Student: A glutamine on one of the target's helices hydrogen-bonds to the backbone of the binder's loops. What surrounds it? The target is a NIF system FeS cluster assembly NifU C-terminal domain-containing protein from Chloroflexota, possibly just one domain of it, and the binder is a nanobody.

Target sequence: MGDNPPEFPVQEQMEALIGQLDSYISHYHGGGVEMLSFDGHTVRVRLGGACLGCPLSPVTLHGWVEGTIHQFFPNVVVLEEK

Starting nanobody: EVQLVESGGGVVQPGGSLRLSCAASGFDIKFNILSWVRQAPGKGPEWVSWILGLSGPAFYADSVKGRFTISRDNSKNTLYLQMNSLRPEDTALYYCATDLGLDGGFFSSSQGTLVTVSS

Predicted complex (target, then binder):
């Protein structure tokens, strides 16, 4: 997966990926994923929204978000902020 | 039941084109990340391309950039791969895969569609 096309800046690629994850969560679970910043090495996200009524633990949601990001950006550090 | 069904493979000469289809059922592709993967005889699986179901850029392996185009039609719940300027090294079993997210993990079809590029 390290062969992503150079015609899309890494910033736009990460934004699109986070938007896809947010779309999944908001549709099925009512929560959200927000990208706060990305400098090419560290992405900062906020996990939240209305997922208070679903069975997902915050640890499980964080793990899925981080794992999916690492699938395409294996060297990026993922930090959750409140 | 989640299913992915590939079609469109065949035998073509070098320089030829094929369009593969992957019909999905049991989930809405708009909310998932979708990929084409290929496995050549005697080799391990090779990621070819992926596309976000919602929007955004498509991504390609260097070996297919400029020749292959991934696309989707969310109204038909179907993923496509347009393969142009085919080469003998593109010969492989092609299959689609998706991340079903928190509710199912990764899923790929066991069937695939065979592409053979030879004179």
């Amino acid at each position: 997966m390290g062969d992503n096309p150079p015609e899309f800046p890494v910033q736009e690629q990460m934004e699109a990926l986070i938007g896809q994850l947010d779309s999944y969560i908001s549709h099925y679970h009512g929560g959200g994923v927000e990208m706060l910043s990305f400098d090419g090495h560290t992405v900062r996200v906020r996990l939240g929204g209305a997922c208070l009524g679903c069975p997902l633990s915050p640890v499980t949601l964080h793990g899925w978000v981080e794992g999916t990001i690492h699938q395409f950006f294996p060297n990026v550090v993922v930090l959750e902020e409140k | 039941e989640v299913q992915l069904v590939e079609s469109g493979g065949g035998v073509v000469q070098p320089g030829g084109s094929l369009r593969l289809s992957c019909a999905a059922s049991g989930f809405d592709i708009k909310f998932n990340i979708l990929s084409w993967v290929r496995q050549a005889p005697g080799k391990g699986p090779e990621w070819v391309s992926w596309i976000l179901g919602l929007s955004g850029p498509a991504f390609y392996a260097d070996s297919v950039k400029g020749r292959f185009t991934i696309s989707r039609d969310n109204s038909k719940n179907t993923l496509y791969l347009q393969m142009n300027s085919l080469r003998p090294e593109d010969t492989a079993l092609y299959y689609c895969a998706t991340d079903l997210g928190l509710d199912g993990g990764f899923f790929s079809s066991s069937q695939g569609t065979l592409v053979t590029v030879s004179s």

Tutor: Every structure and binding outcome here comes from prediction, not measurement. Numbering each chain sequentially, without an antibody scheme, that glutamine is target Q20, and it bonds to the backbone of binder K30, F31, G53 and L54. Nearby, target Y24 bonds to the binder loop carrying L100, L102 and D103. Target A16, L17, L56, W64 and F72 offer nonpolar surface.

Student: Binder L54 meets target Q20 through its backbone. Will the target be bound less tightly after L54R?

Tutor: No, more tightly, the prediction says, and this mutant becomes the working design. R54 keeps the bond and also rests against target G19 and Q20. Its long side chain probably lies along the helix while leaving the charge in water.

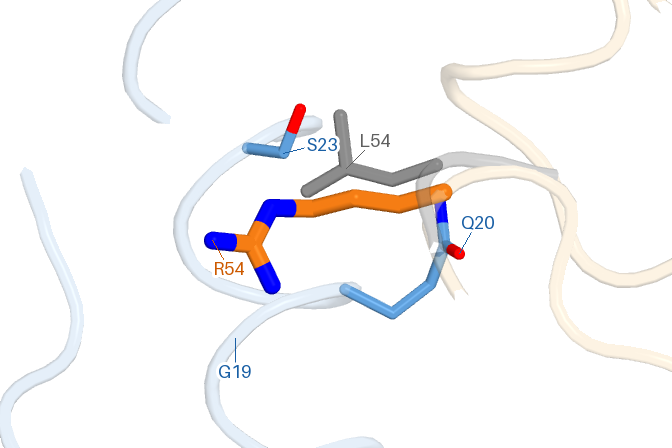
L54R beside target G19, Q20 and S23, with the old side chain gray, the new one orange and target residues blue. Throughout, dashed lines are the polar contacts of just the one model drawn; some don't hold up in repeat predictions, and the text doesn't count them.

Student: Binder G53 also has a backbone bond to target Q20. Does G53H impair binding?

Tutor: Yes, predicted binding is severely impaired, so G53 stays. The mutant has no reliable placement on the target. There may be no room for a ring where the backbone comes so close to the helix.

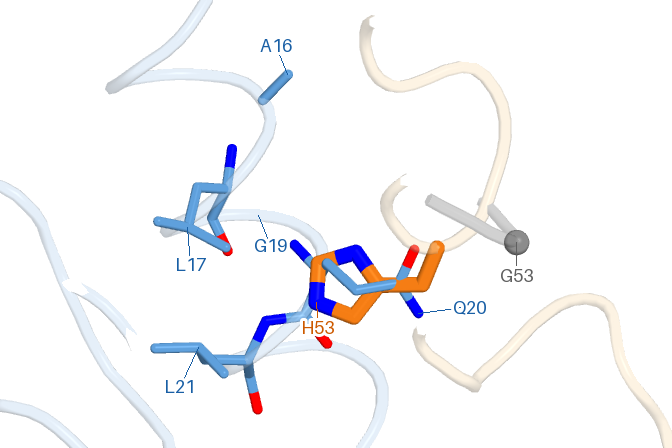
G53H laid onto the earlier design's pose, with target A16, L17, G19, Q20 and L21.

Student: Binder N32 only grazes target Q20, Y24 and Y28. What's the verdict on N32G?

Tutor: Unfavourable, with weaker predicted binding. G32 just brushes target Q20, and binder F59 loses contact with target F72. Asparagine may help shape its loop, and we keep it.

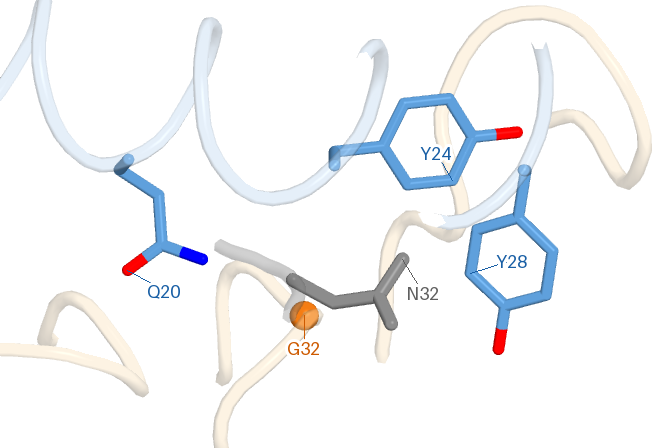
N32G with target Q20, Y24 and Y28.

Student: Back to binder G53 and its bond to target Q20. Will G53E loosen the hold?

Tutor: Yes, the computed hold is far looser, and no trustworthy arrangement emerges. Since histidine and glutamate both fare badly, the position probably needs glycine's small size or backbone freedom.

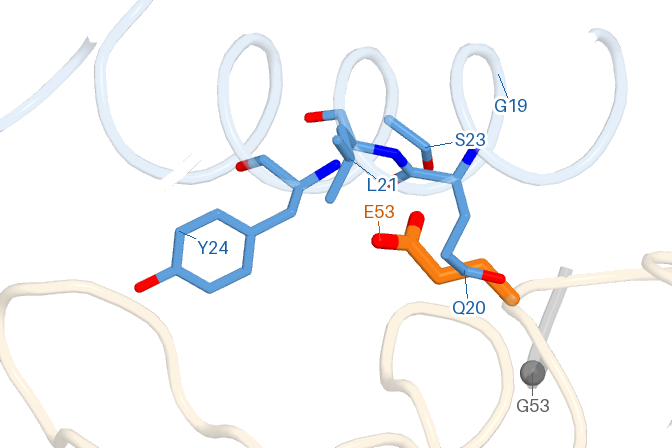
G53E superimposed on the earlier design's pose, with target G19, Q20, L21, S23 and Y24.

Student: Binder F31 lies against target S23 and H27, with its backbone bonded to Q20. Does F31H harm binding?

Tutor: Yes, greatly in the prediction, and the modelled complex is too uncertain to read contacts from. Histidine is smaller and more polar, so it may cover this helix face poorly. F31 stays.

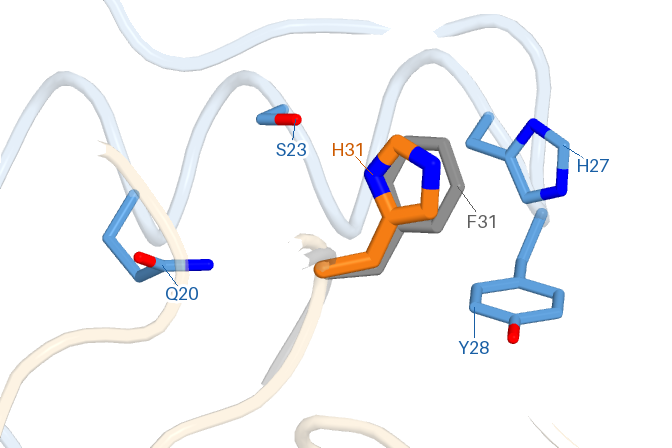
F31H laid onto the earlier design's pose, with target Q20, S23, H27 and Y28.

Student: The backbone of binder L100 bonds to target Y24. How does L100Y fare?

Tutor: Unfavourably: expected binding weakens, so leucine remains. Y100 leans on target Y28 and the binder shifts. Binder N32 and I33 gain contact with target Y24 and Q20 respectively, but binder positions 100, 102 and 103 lose their backbone bonds to Y24, and binder F59 leaves target F72. The larger ring seems to displace its loop.

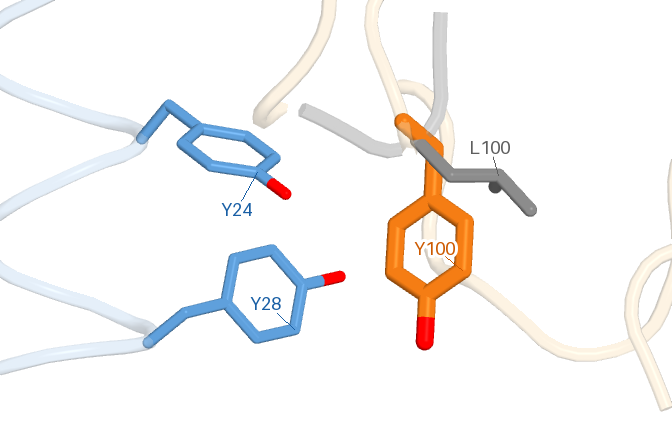
L100Y with target Y24 and Y28.

Student: Binder S55 hardly reaches target A16 and Q20. Will the target be held less tightly after S55D?

Tutor: Yes, less tightly by prediction, so the edit is dropped. D55 makes no lasting contact with the target, and the contacts offer little explanation.

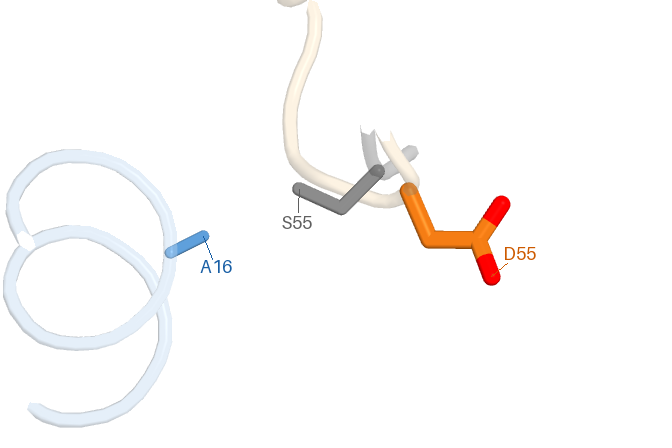
S55D with target A16.

Student: Binder L102 touches target L56 and W64, and its backbone bonds to target Y24. Does L102P impair binding?

Tutor: No, it improves predicted binding and joins R54 in the working design. P102 nestles among target Y24, I25, L56 and W64, although binder positions 102 and 103 give up their hydrogen bonds to Y24. Binder N32 gains a backbone bond to target Q20 and contact with Y24, while binder I33 meets Q20. Proline plausibly fits this nonpolar patch while stiffening the loop.

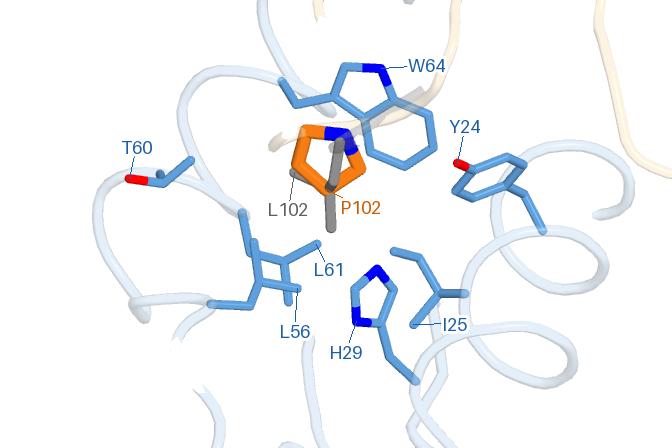
L102P with target Y24, I25, H29, L56, T60, L61 and W64.

Student: Binder L52 sits against target A16, L17 and Q20. What's the verdict on L52V?

Tutor: Very unfavourable, with much weaker computed binding. V52 misses target L17, and the binder shifts so that its I33 and W50 touch L17 instead. Binder K30 and N32 lose their bonds to target Q20, and binder F59 parts from target F72. Leucine's extra reach appears to matter, and it stays.

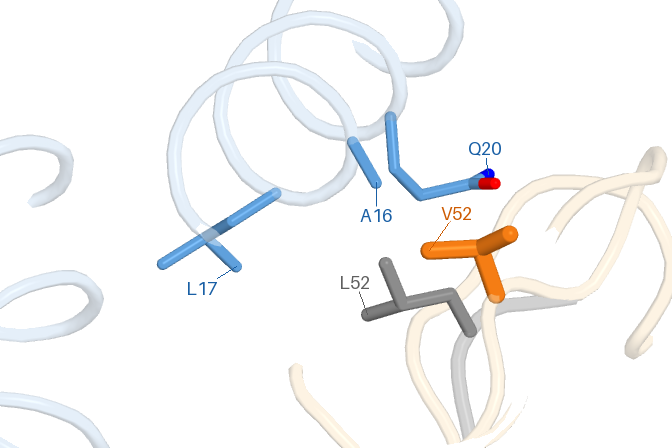
L52V with target A16, L17 and Q20.

Student: Binder N32 now rests on target Y24 and bonds to Q20. Will binding be weaker after N32T?

Tutor: Yes, it is expected to be far weaker. T32 keeps the backbone bond but loses target Y24. Binder F31 gains contact with target Y28 and binder D99 bonds to target T68, without making up the loss. Neither glycine nor threonine substitutes, suggesting that asparagine's particular shape suits this loop.

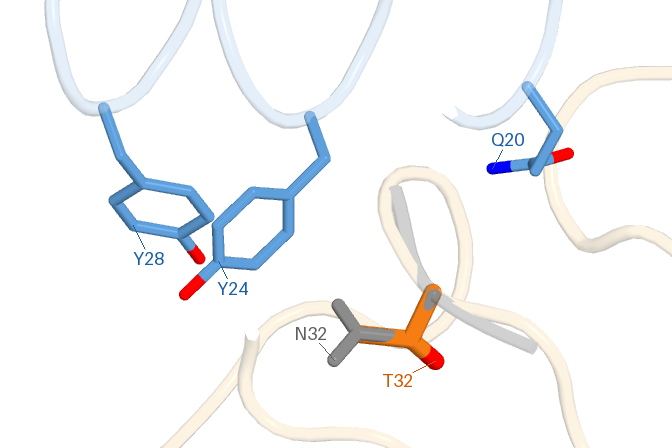
N32T with target Q20, Y24 and Y28.

Student: Binder D103 now only skims target H29. Does D103G hurt?

Tutor: No, predicted binding is left about intact. G103 just brushes target T60, so the acidic side chain probably adds little at this stage. With no clear gain, the working design keeps D103.

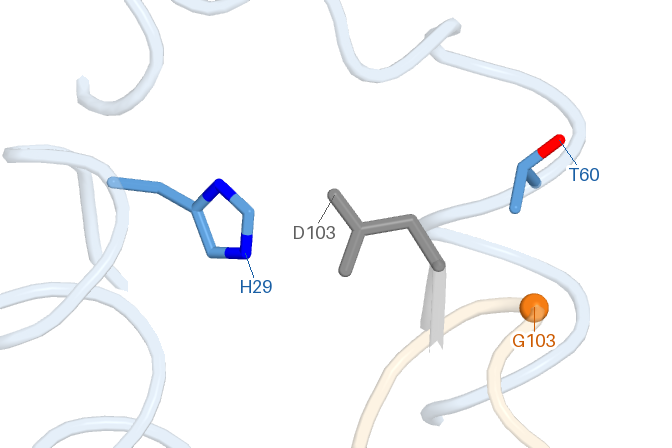
D103G with target H29 and T60.

Student: Binder S55 has only a glancing contact with target Q20. How does S55G come out?

Tutor: Badly: modelled binding falls sharply. G55 has no stable target contact, and binder K30, N32 and R54 lose their backbone bonds to target Q20. Given that aspartate is also worse, serine may support a loop shape that presents those bonds. It stays.

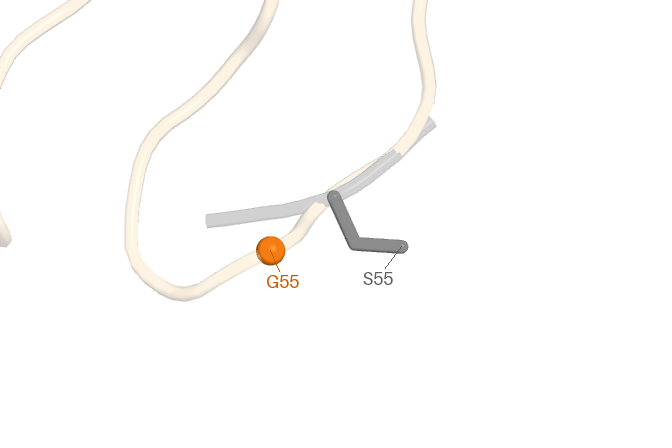
S55G, with no target residue near enough to draw.

Student: Binder F31 currently touches target H27 and bonds to Q20. Will the target be bound less tightly after F31W?

Tutor: No, about equally tightly in the prediction. W31 keeps the bond and covers target S23, H27 and Y28, while binder W50 reaches target Q71. A large, mostly nonpolar ring seems sufficient, and the added contacts bring no clear benefit. F31 is retained.

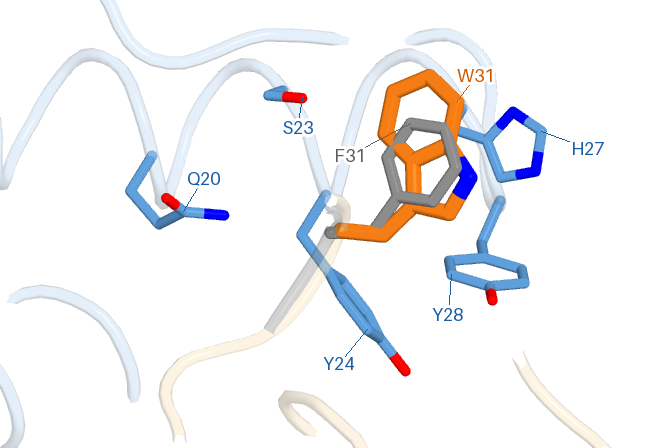
F31W with target Q20, S23, Y24, H27 and Y28.

Student: Binder P57 lies against target F8 and A16. Does P57V impair binding?

Tutor: No, computed binding improves, and the working design takes V57. It keeps those contacts and adds target Q13, while binder F59 reaches target F73. Valine may preserve the nonpolar fit while freeing the backbone to settle.

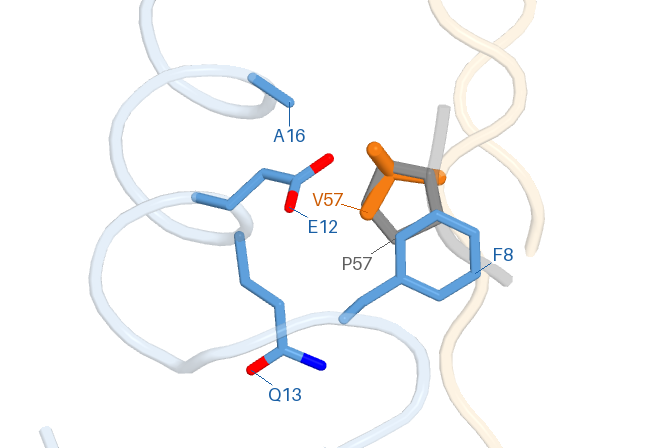
P57V with target F8, E12, Q13 and A16.

Student: Binder K30 bonds to target Q20 through its backbone. What's the verdict on K30E?

Tutor: Neutral. Predicted binding is essentially unchanged, and K30 stays. E30 makes the same backbone bond, which is probably why reversing the charge matters so little.

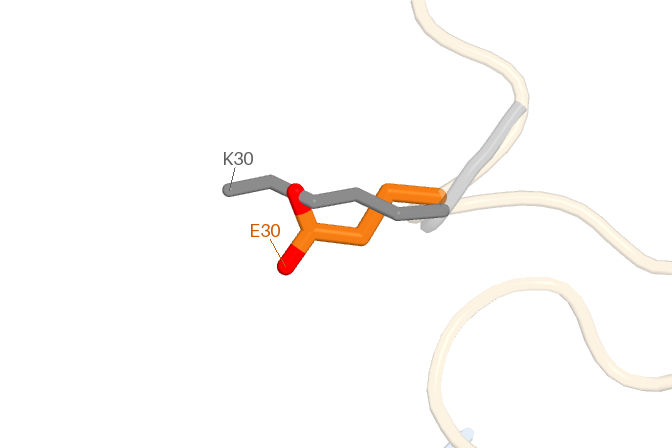
K30E, with no target residue close enough to show.

Student: Binder F59 contacts target Q13, F72 and F73. Will F59K loosen the grip?

Tutor: Yes, the expected grip is looser. K59 hydrogen-bonds to the backbone of target F72 but loses the ring's packing. Binder R54 gains a bond to target S23, while binder N32 loses its bond to target Q20. Polar bonds apparently cannot replace a ring on this aromatic patch, so F59 remains.

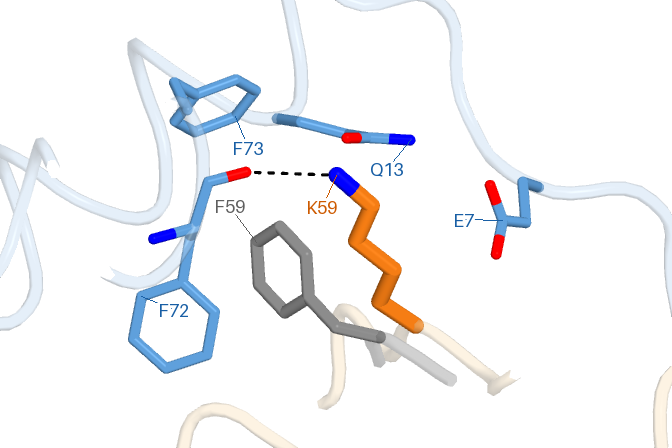
F59K with target E7, Q13, F72 and F73.

Student: Which design is best overall?

Tutor: The one carrying L54R, L102P and P57V. It is predicted to bind far better than the start, with a confidently modelled interface.

Its sequence: EVQLVESGGGVVQPGGSLRLSCAASGFDIKFNILSWVRQAPGKGPEWVSWILGRSGVAFYADSVKGRFTISRDNSKNTLYLQMNSLRPEDTALYYCATDLGPDGGFFSSSQGTLVTVSS

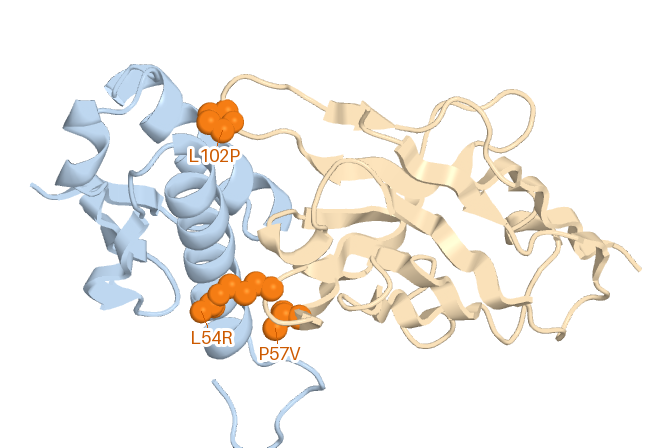
The whole final complex, with the target pale blue, the binder pale orange and side chains that differ from the start as orange spheres.

Student: So what does this target want from a binder?

Tutor: The predictions favour binder backbone gathered around target Q20, from positions 30 to 32, 53 and 54. In those binder loops they prefer glycine at 53, asparagine at 32, serine at 55 and arginine over leucine at 54. Position 31 suits phenylalanine or tryptophan against target S23 and H27.

Around that centre they favour well-fitted nonpolar side chains. Binder L52 reaches target L17, binder V57 covers target F8, Q13 and A16, and binder I33, W50 and F59 meet target F72. Binder P102 fits among target Y24, I25, L56 and W64, supported by hydrogen bonds from binder L100's backbone to Y24 and from binder D99 to W64.

The binder tolerates glutamate at 30 and glycine at 103. The predictions argue against bulk at 53, tyrosine at 100, a shorter side chain at 52, histidine at 31 and lysine at 59. They also discourage replacing binder N32 or S55, whose side chains can matter even when they scarcely meet the target.